# Nanobody variants against ribosomal protein uL30m

Target, large ribosomal subunit protein uL30m from Ascomycota: MSYFRITLMRSGIGLPKRTQGVLKALGLRHRMKTVFYPVTPEVAGQIMKVKELISVREVEKPLTKEELREERKPDPGYYIETAMPRRQA

Starting nanobody, numbered sequentially along the chain: EVQLVESGGGLVQPGRSLTLSCAASGFTSGINLMGWYRQAPGKQRELVAYILLRVTWYADSVKGRFTISRDNAKNSIYLQMNSLRPEDTALYYCAAFDTSRSRLDYWGQGTQVTVSS

The predicted pose of the binder on its target:
């Protein structure tokens, strides 16, 4: 019923092949990518092997791609300050 | 910040039981992974058991004898150690990992378990 929500927080580049293989098996190829897996002993074991690289939370259901995109939208005010303008608009 | 306090260690005879406790205090909301490690003198620290959300795992050397459990209301984990053997003698550490920050580990001071006749 419950799912692990797993986000890759640090790249596996330069780490041992076994570690990179665990990340690949979890589908974690890009930093900040988020995947969902059922809460099972097999997934927990994989998480333990890469725990220093990932963020894990429990969720009731997987989020869709659109739902993940909505979570990542910046708050309207955090880049209003002109010190770091994204555009001249 | 999370603080971990272990208790329950002691000197016991082989075949007896002990229950270790680890209470977590502070900002514990990101702590999904807790476990017990042990280190005997001159040996590497080894993972004994962990609980990740609801999933438990045990090292082969303790399976069937040790049971890890978690009390979410008290932010505590326990290690029930049955049928203790002299080779279980070690300093037992509680550990917690803030999986929301990926690199933040918390460790207790350790509690000594000595199994000797």
């Amino acid at each position: 019923m419950s799912y692990f929500r797993i986000t890759l927080m640090r790249s596996g580049i330069g780490l041992p092949k076994r570690t990179q293989g665990v990340l690949k098996a979890l589908g974690l190829r890009h930093r900040m990518k988020t995947v969902f897996y059922p809460v099972t002993p097999e997934v927990a074991g994989q998480i333990m092997k890469v725990k220093e690289l990932i963020s894990v939370r429990e969720v009731e259901k997987p989020l869709t791609k659109e739902e993940l995109r909505e979570e990542r939208k910046p708050d309207p005010g955090y880049y209003i300050e002109t010190a770091m303008p994204r555009r001249q608009a | 910040e999370v603080q971990l306090v272990e208790s329950g260690g002691g000197l016991v005879q082989p075949g007896r039981s002990l229950t270790l406790s680890c209470a977590a205090s502070g900002f514990t909301s990101g702590i999904n992974l807790m476990g017990w490690y042990r280190q005997a003198p001159g040996k590497q620290r080894e993972l004994v058991a962990y609980i990740l959300l609801r999933v438990t795992w045990y090292a082969d050397s303790v399976k069937g004898r040790f049971t890890i459990s978690r009390d979410n209301a008290k932010n505590s984990i326990y290690l029930q150690m049955n049928s203790l053997r002299p080779e279980d003698t070690a300093l037992y550490y509680c550990a917690a990992f803030d999986t929301s920050r990926s690199r933040l580990d918390y460790w207790g001071q350790g509690t000594q378990v000595t199994v000797s006749s």

All structures and binding effects here are model predictions, and experiments might show something different.

## Tyr50→Ala and Phe97→His

Replacing binder Tyr50 in CDR2 with alanine and Phe97 in CDR3 with histidine gave a predicted loss against the starting design. The original rings lay against target Met48 and Lys51, respectively. The variant could not be placed reliably on the target, so its contacts could not be compared. The start remained the incumbent.

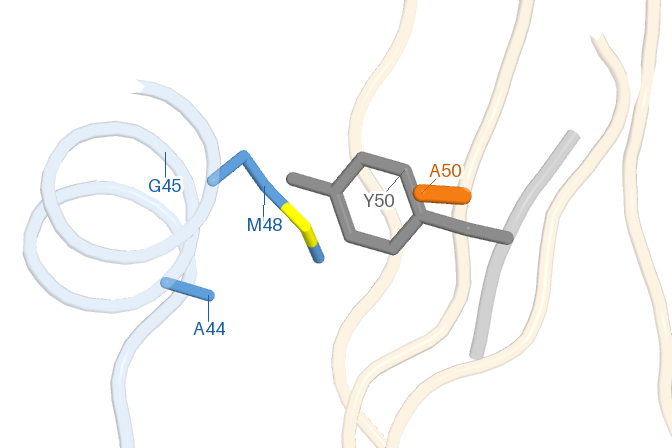
Tyr50→Ala, with the old side chain gray, the new one orange, and target Ala44, Gly45 and Met48 blue. These views use one predicted model apiece and draw its polar contacts as dashes; the description keeps to bonds found in a majority of the models.

## Leu53→Phe and Trp57→Gln

Together, the CDR2 replacements Leu53→Phe and Trp57→Gln improved predicted binding. Phe53 kept leucine's contacts with target Phe4 and Glu58 and also reached Val56 and Arg57. Where tryptophan had made no lasting contact, Gln57 touched target Pro41 and hydrogen-bonded to its backbone.

Either gain may have offset the loss of hydrogen bonds from binder Asn32 to target Val56 and binder Thr99 to target Ser55, and of binder Ser102's contact with target Met9. This variant became the incumbent.

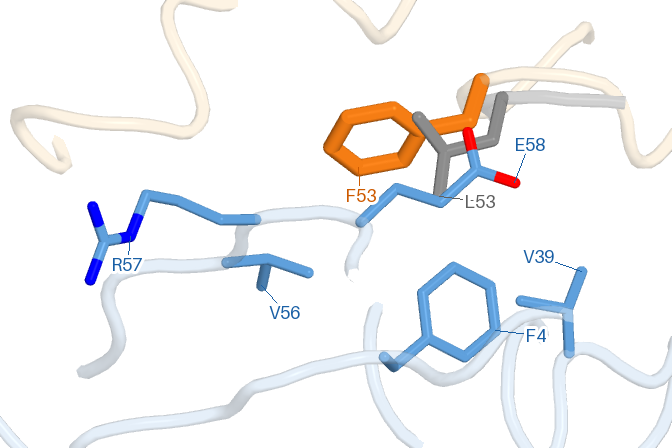
Leu53→Phe beside target Phe4, Val56, Arg57 and Glu58.

## Leu52→Val and Thr99→Ser

The variant with Leu52→Val in CDR2 and Thr99→Ser in CDR3 was inferior by the score. Val52 retained contact with target Phe4, Ala44 and Ile47 and added Met48. Ser99 kept the backbone pairing with target Val56 and added bonds to Ser55 and Val56. These local contacts did not explain the loss, although binder Leu33 left target Lys51 and binder Arg54 lost its hydrogen bond to target Ser2.

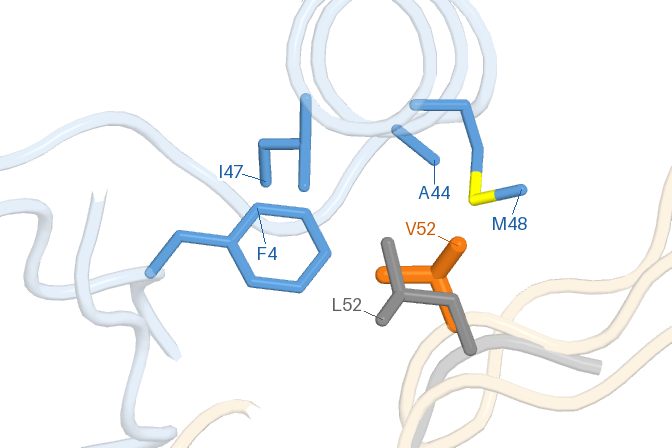
Leu52→Val among target Phe4, Ala44, Ile47 and Met48.

## Leu52→Ile and Gln57→Val

Leu52→Ile with Gln57→Val had a negative predicted effect. Isoleucine, which branches nearer the backbone, kept target Phe4 and Ile47 but lost Ala44. Val57 lacked the amide that had bonded to target Pro41 and only grazed the surface. Either change could have outweighed a new hydrogen bond from binder Tyr50 to the backbone of target Ala44.

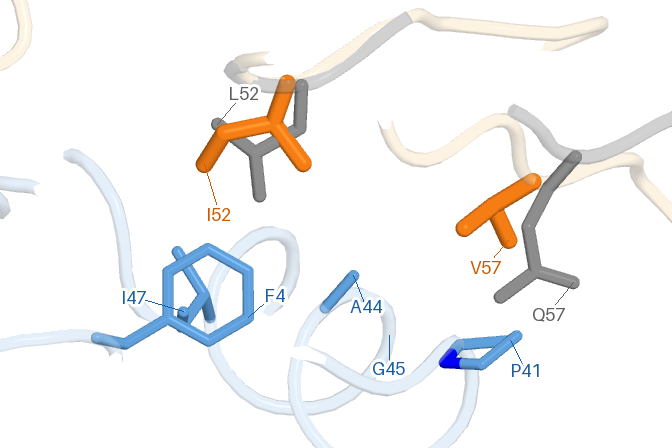
Leu52→Ile and Gln57→Val with target Phe4, Pro41, Ala44 and Ile47.

## Ser100→Val

The single CDR3 replacement Ser100→Val produced a large predicted gain. The residue's backbone hydrogen bond to target Ser55 persisted, and valine added packing against target Arg57. Arginine has a hydrocarbon stretch beneath its charged tip, which probably suited a compact nonpolar neighbor better than serine's hydroxyl. Val100 was carried forward.

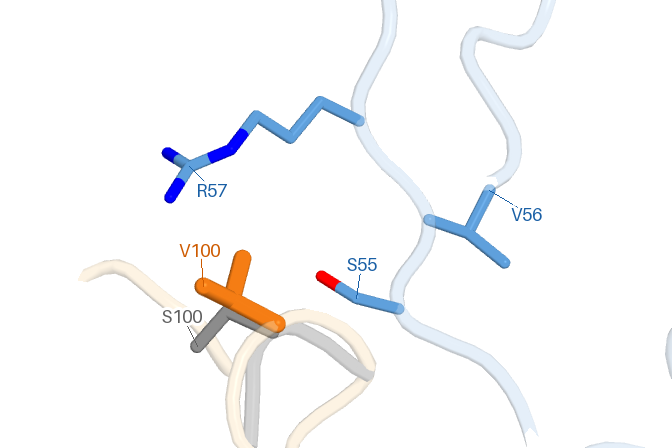
Ser100→Val beside target Ser55, Val56 and Arg57.

## Tyr50→His and Phe53→Trp

Combining Tyr50→His with Phe53→Trp sharply reduced predicted binding. His50 still met target Met48, and Trp53 kept all of phenylalanine's partners while adding a hydrogen bond to target Glu58. At target Arg10, binder Ser102 lost its backbone bond and binder Arg103 came into contact, bringing like charges together. The contacts of the replaced residues did not themselves account for the drop.

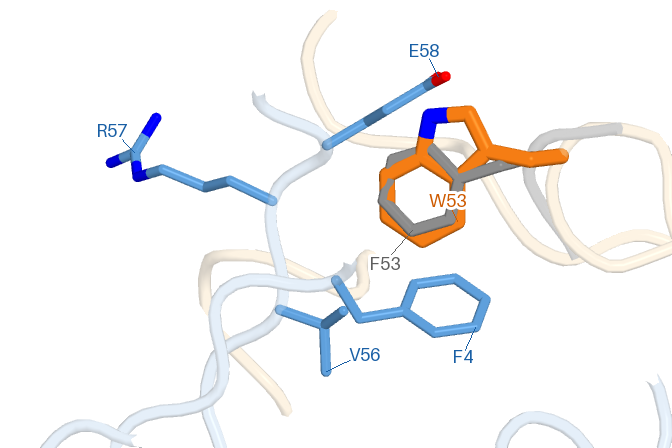
Phe53→Trp against target Phe4, Val56, Arg57 and Glu58.

## Phe53→His

On its own, Phe53→His was predicted to be very harmful. Histidine touched target Phe4 and hydrogen-bonded to Glu58 but no longer covered Val56 or Arg57. New contacts from binder Tyr50 to target Gly45 and binder Gln57 to target Pro41 did not compensate. This strand surface appeared to prefer phenylalanine's nonpolar face to a smaller, polar ring.

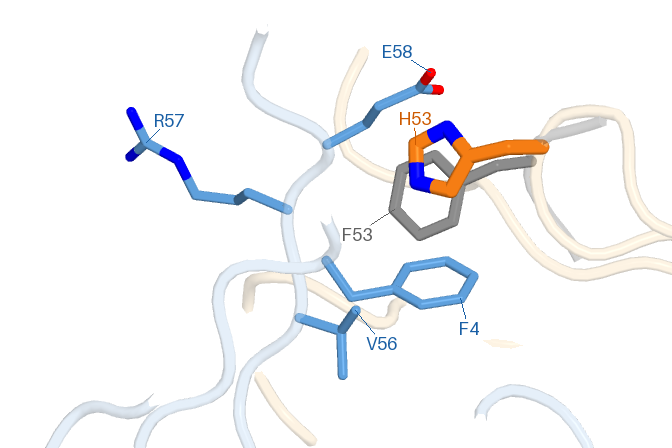
Phe53→His with target Phe4, Val56, Arg57 and Glu58.

## Arg54→Ser and Phe97→His

The variant carrying Arg54→Ser in CDR2 and Phe97→His was superior by the score. Ser54 gave up a salt bridge with target Glu58 and made only glancing contact. His97 lost phenylalanine's contact with target Glu52, but stayed against Lys51 and hydrogen-bonded to its backbone. That bond may have paid for the salt bridge, though neither replacement was tested alone.

Both entered the incumbent. Histidine's acceptance here suggested that Tyr50→Ala had been the liability in the first variant.

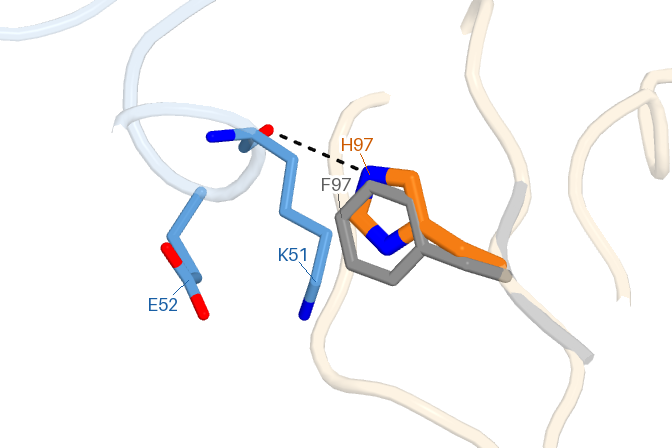
Phe97→His next to target Lys51 and Glu52.

## His97→Trp and Ser102→Leu

A large predicted loss followed His97→Trp and Ser102→Leu, both in CDR3. Trp97 touched target Lys51 without bonding to its backbone. Ser102 had hydrogen-bonded to target Arg10 and the backbones of Lys51, Glu52 and Ile54, whereas leucine merely rested against Met9, Arg10 and Leu53. Nonpolar bulk probably made a poor substitute where the target offered polar backbone groups.

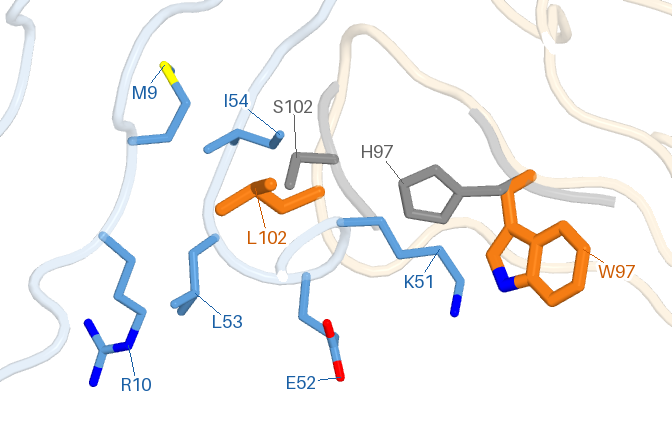
Ser102→Leu and His97→Trp with target Met9, Arg10 and Lys51 through Ile54.

## Ser54→Lys and Ser102→Trp

Predicted binding was reduced by Ser54→Lys with Ser102→Trp. Lysine restored the salt bridge to target Glu58, bonded to Ser2 and touched Val39. Trp102 spread across target Met9, Arg10, Glu52, Ile54 and Ser55 but made none of serine's hydrogen bonds. Losing that network plausibly cost more than the added contacts returned.

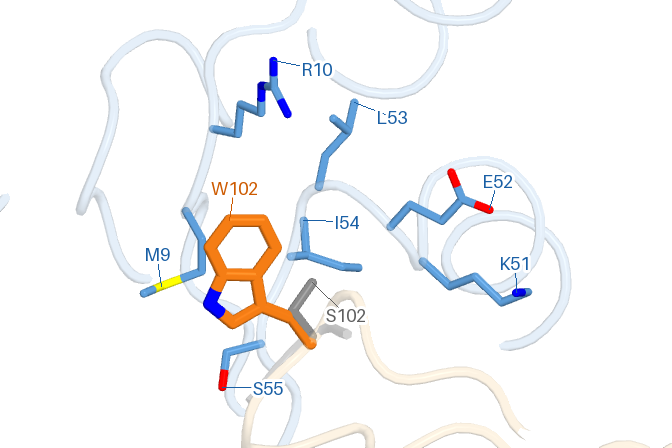
Ser102→Trp near target Met9, Arg10, Glu52, Ile54 and Ser55.

## Tyr50→Met and Leu52→Arg

The predicted effect of Tyr50→Met plus Leu52→Arg was strongly negative. Tyr50 had contacted target Met48, and Leu52 had sat among target Phe4, Ala44 and Ile47. No dependable bound arrangement emerged for the variant. Placing a charge in that hydrophobic patch was a likely cause, but methionine's share could not be separated.

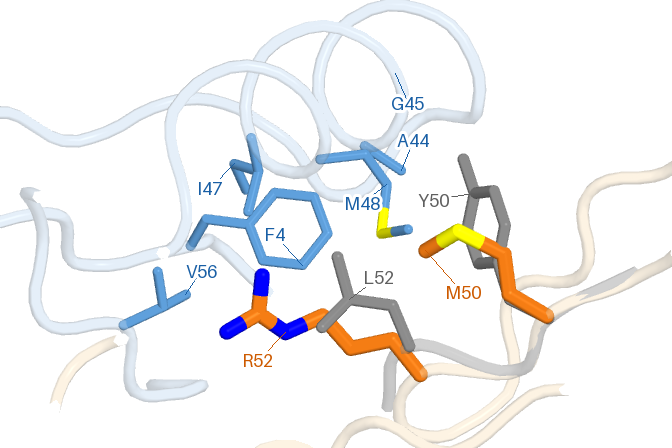
Leu52→Arg and Tyr50→Met, overlaid on the incumbent's pose, near target Phe4, Ala44, Ile47 and Met48.

## Tyr50→Asn and Phe53→Leu

With Tyr50→Asn and Phe53→Leu, the design was far inferior by the score. Asn50 still reached target Met48, though an amide offers methionine less nonpolar surface than a ring does. Leu53 contacted target Phe4, Val39 and Glu58 but let go of Val56 and Arg57. The removal of either aromatic ring could have contributed.

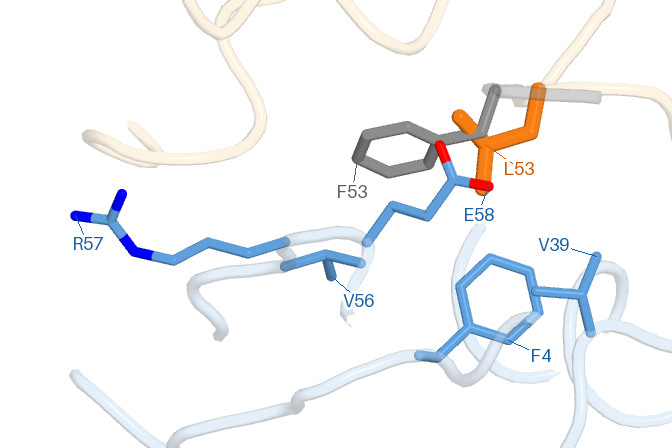
Phe53→Leu among target Phe4, Val39, Val56, Arg57 and Glu58.

## Gln57→Val and Val100→Asn

Gln57→Val paired with Val100→Asn was predicted to be highly harmful. Val57 settled against target Pro41, which glutamine only brushed in this incumbent, and binder Ser54 and Val55 also gained contacts. Asn100, however, lost both the backbone bond to target Ser55 and the packing on Arg57. Binder Ser102 shed bonds to target Arg10, Lys51 and Ile54, suggesting that this stretch of CDR3 had loosened.

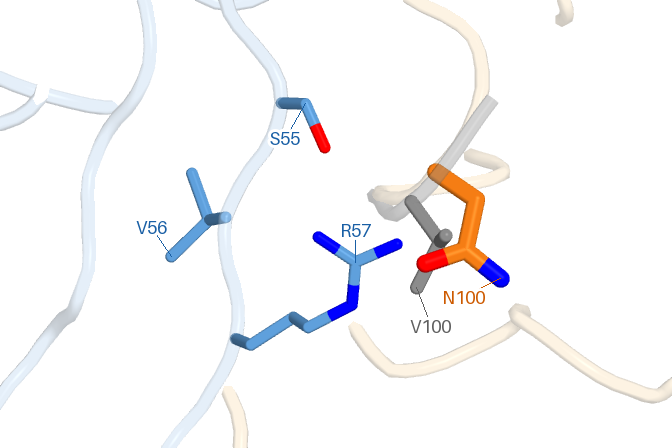
Val100→Asn alongside target Ser55, Val56 and Arg57.

## Phe53→Arg and His97→Glu

Introducing Phe53→Arg and His97→Glu brought a large predicted loss. The new charges might have seemed complementary to target Glu58 and Lys51, but the variant's position on the target was too uncertain to assign contacts. Giving up Phe53's ring packing and His97's fit against the backbone of target Lys51 was a possible explanation.

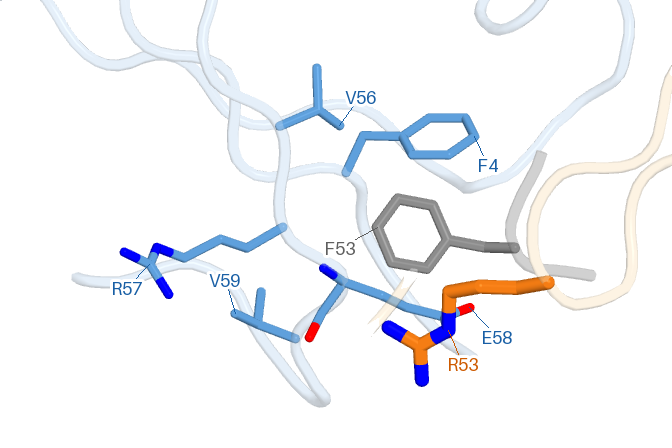
Phe53→Arg, superimposed on the incumbent's pose, with target Phe4 and Val56 through Val59.

## Thr99→Ser and Val100→Leu

Thr99→Ser and Val100→Leu together greatly reduced predicted binding. Ser99 kept the backbone pairing with target Val56 but lost threonine's side-chain bond and packing there. Leu100 made the same contacts as valine, while binder Ser102 lost its bonds to target Arg10. Both original residues were beta-branched, a shape that favors extended backbones and may have held the loop along the target strand.

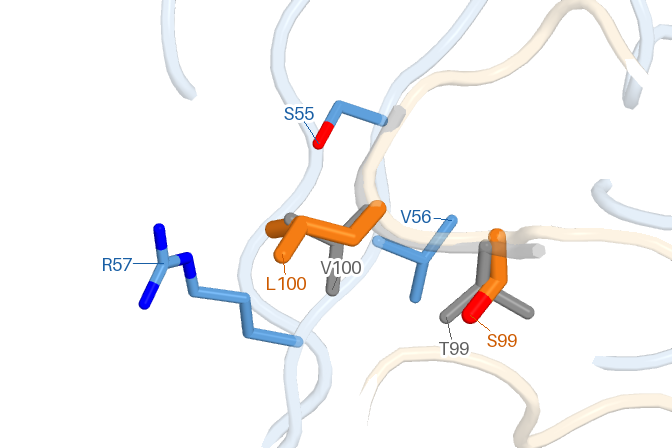
Thr99→Ser and Val100→Leu along target Ser55, Val56 and Arg57.

## Tyr50→Met and Val100→Trp

Tyr50→Met with Val100→Trp had a strongly negative predicted effect. Met50 touched target Ala44 as well as Met48, and Trp100 preserved the contacts with target Ser55 and Arg57. Binder Val55, Gln57 and Thr99 gained interactions, and only binder Ser102's backbone bond to target Arg10 disappeared. The contacts left the size of this loss unexplained.

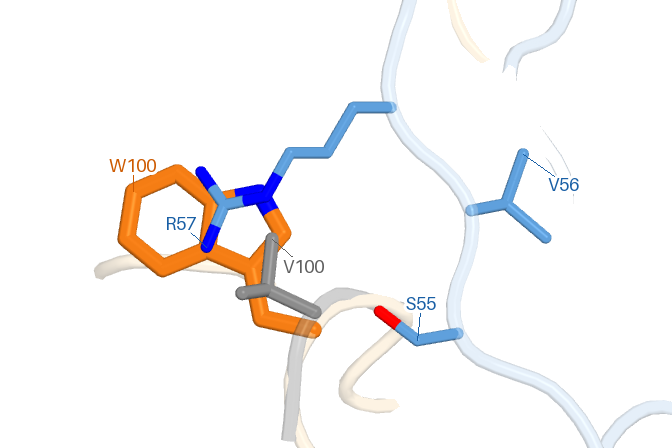
Val100→Trp beside target Ser55, Val56 and Arg57.

## Val100→Thr and Ser102→Arg

The combination of Val100→Thr and Ser102→Arg was markedly inferior by the score. Thr100 stayed against target Arg57 but lost its backbone bond to Ser55, which binder Thr99 picked up. Arg102 exchanged serine's hydrogen bonds for contact with target Met9 and a position close to Arg10. Charge repulsion probably compounded the missing bonds.

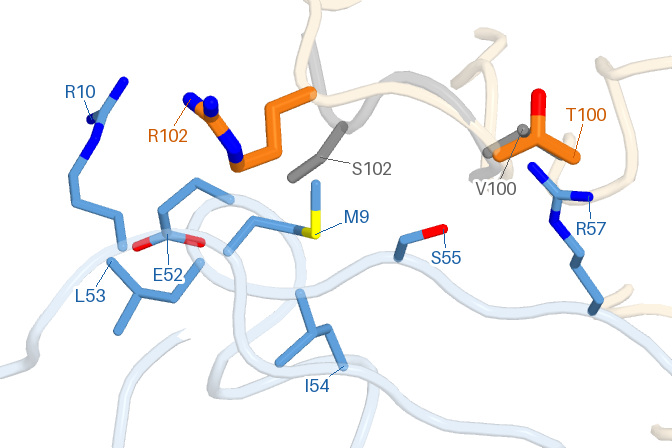
Ser102→Arg and Val100→Thr with target Met9, Arg10, Ser55 and Arg57.

## Tyr50→Ala and His97→Tyr

Predicted binding was much reduced after Tyr50→Ala and His97→Tyr. Tyr97 reproduced histidine's interactions with target Lys51, and Ala50 still touched target Met48, now joined by binder Leu47. Despite gains elsewhere in CDR2, binder Ser102 lost side-chain bonds to target Arg10, Lys51 and Glu52. That disruption, or thinner coverage of Met48, may have been responsible.

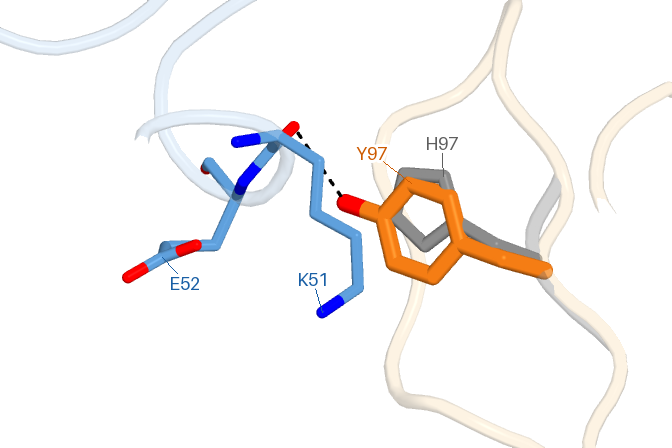
His97→Tyr next to target Lys51 and Glu52.

## Tyr50→Trp and Leu52→Ile

Tyr50→Trp together with Leu52→Ile led to a large predicted loss. Trp50 remained on target Met48, but Ile52 kept only target Phe4, losing Ala44 and Ile47. Binder Gln57 gained a bond to target Pro41, while binder Ser102 lost its bonds to target Arg10. As in the earlier isoleucine variant, leucine seemed the better shape for the patch, though this replacement was never isolated.

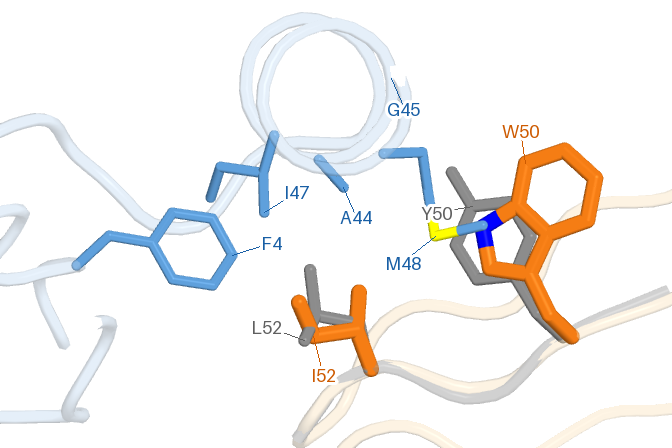
Leu52→Ile and Tyr50→Trp among target Phe4, Ala44, Ile47 and Met48.

## Leu53→Phe, Arg54→Ser, Trp57→Gln, Phe97→His and Ser100→Val

The best design overall carried these five replacements. It was far superior to the start by the score, and its interface was predicted with confidence.

Final nanobody: EVQLVESGGGLVQPGRSLTLSCAASGFTSGINLMGWYRQAPGKQRELVAYILFSVTQYADSVKGRFTISRDNAKNSIYLQMNSLRPEDTALYYCAAHDTVRSRLDYWGQGTQVTVSS

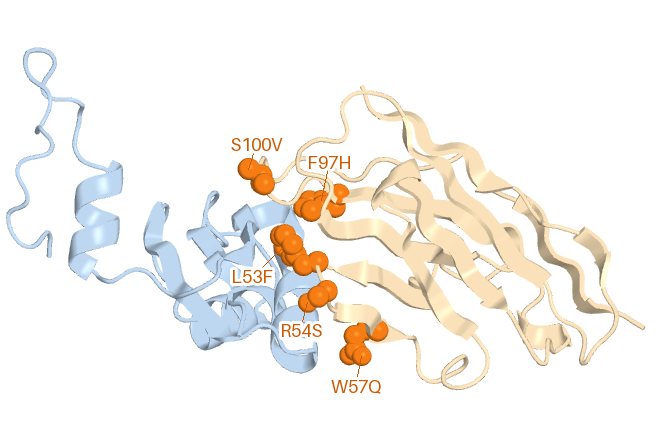
The final complex, with the target pale blue, the binder pale orange and side chains differing from the start as orange spheres.

## What the predictions favored

In CDR2, the predictions favored closely fitted hydrophobic side chains. Binder Leu52 sat among target Phe4, Ala44 and Ile47, and binder Phe53 spanned target Phe4 and Val56 through Glu58. Binder Tyr50 covered target Met48, and every variant that replaced it fared worse, although each also carried another replacement.

In CDR3, they favored compact residues matched to the target's backbone. Binder Thr99 paired with target Val56, and binder Val100, the only replacement shown to help by itself, laid a small nonpolar side chain against target Arg57. Binder His97 bonded to the backbone of target Lys51, while the small, polar binder Ser102 linked target Arg10, Lys51, Glu52 and Ile54. Binder Leu33 and Val55 supplied further packing, and binder Asp105 formed a salt bridge with target Lys51, but these three were never varied.

The predictions argued against arginine at binder positions 52, 53 and 102, bulk at 102, and polar or larger residues at 100, mostly on the evidence of paired replacements. A salt bridge from position 54 was dispensable, and a hydrogen bond to target Glu58 did not make up for giving up phenylalanine at 53.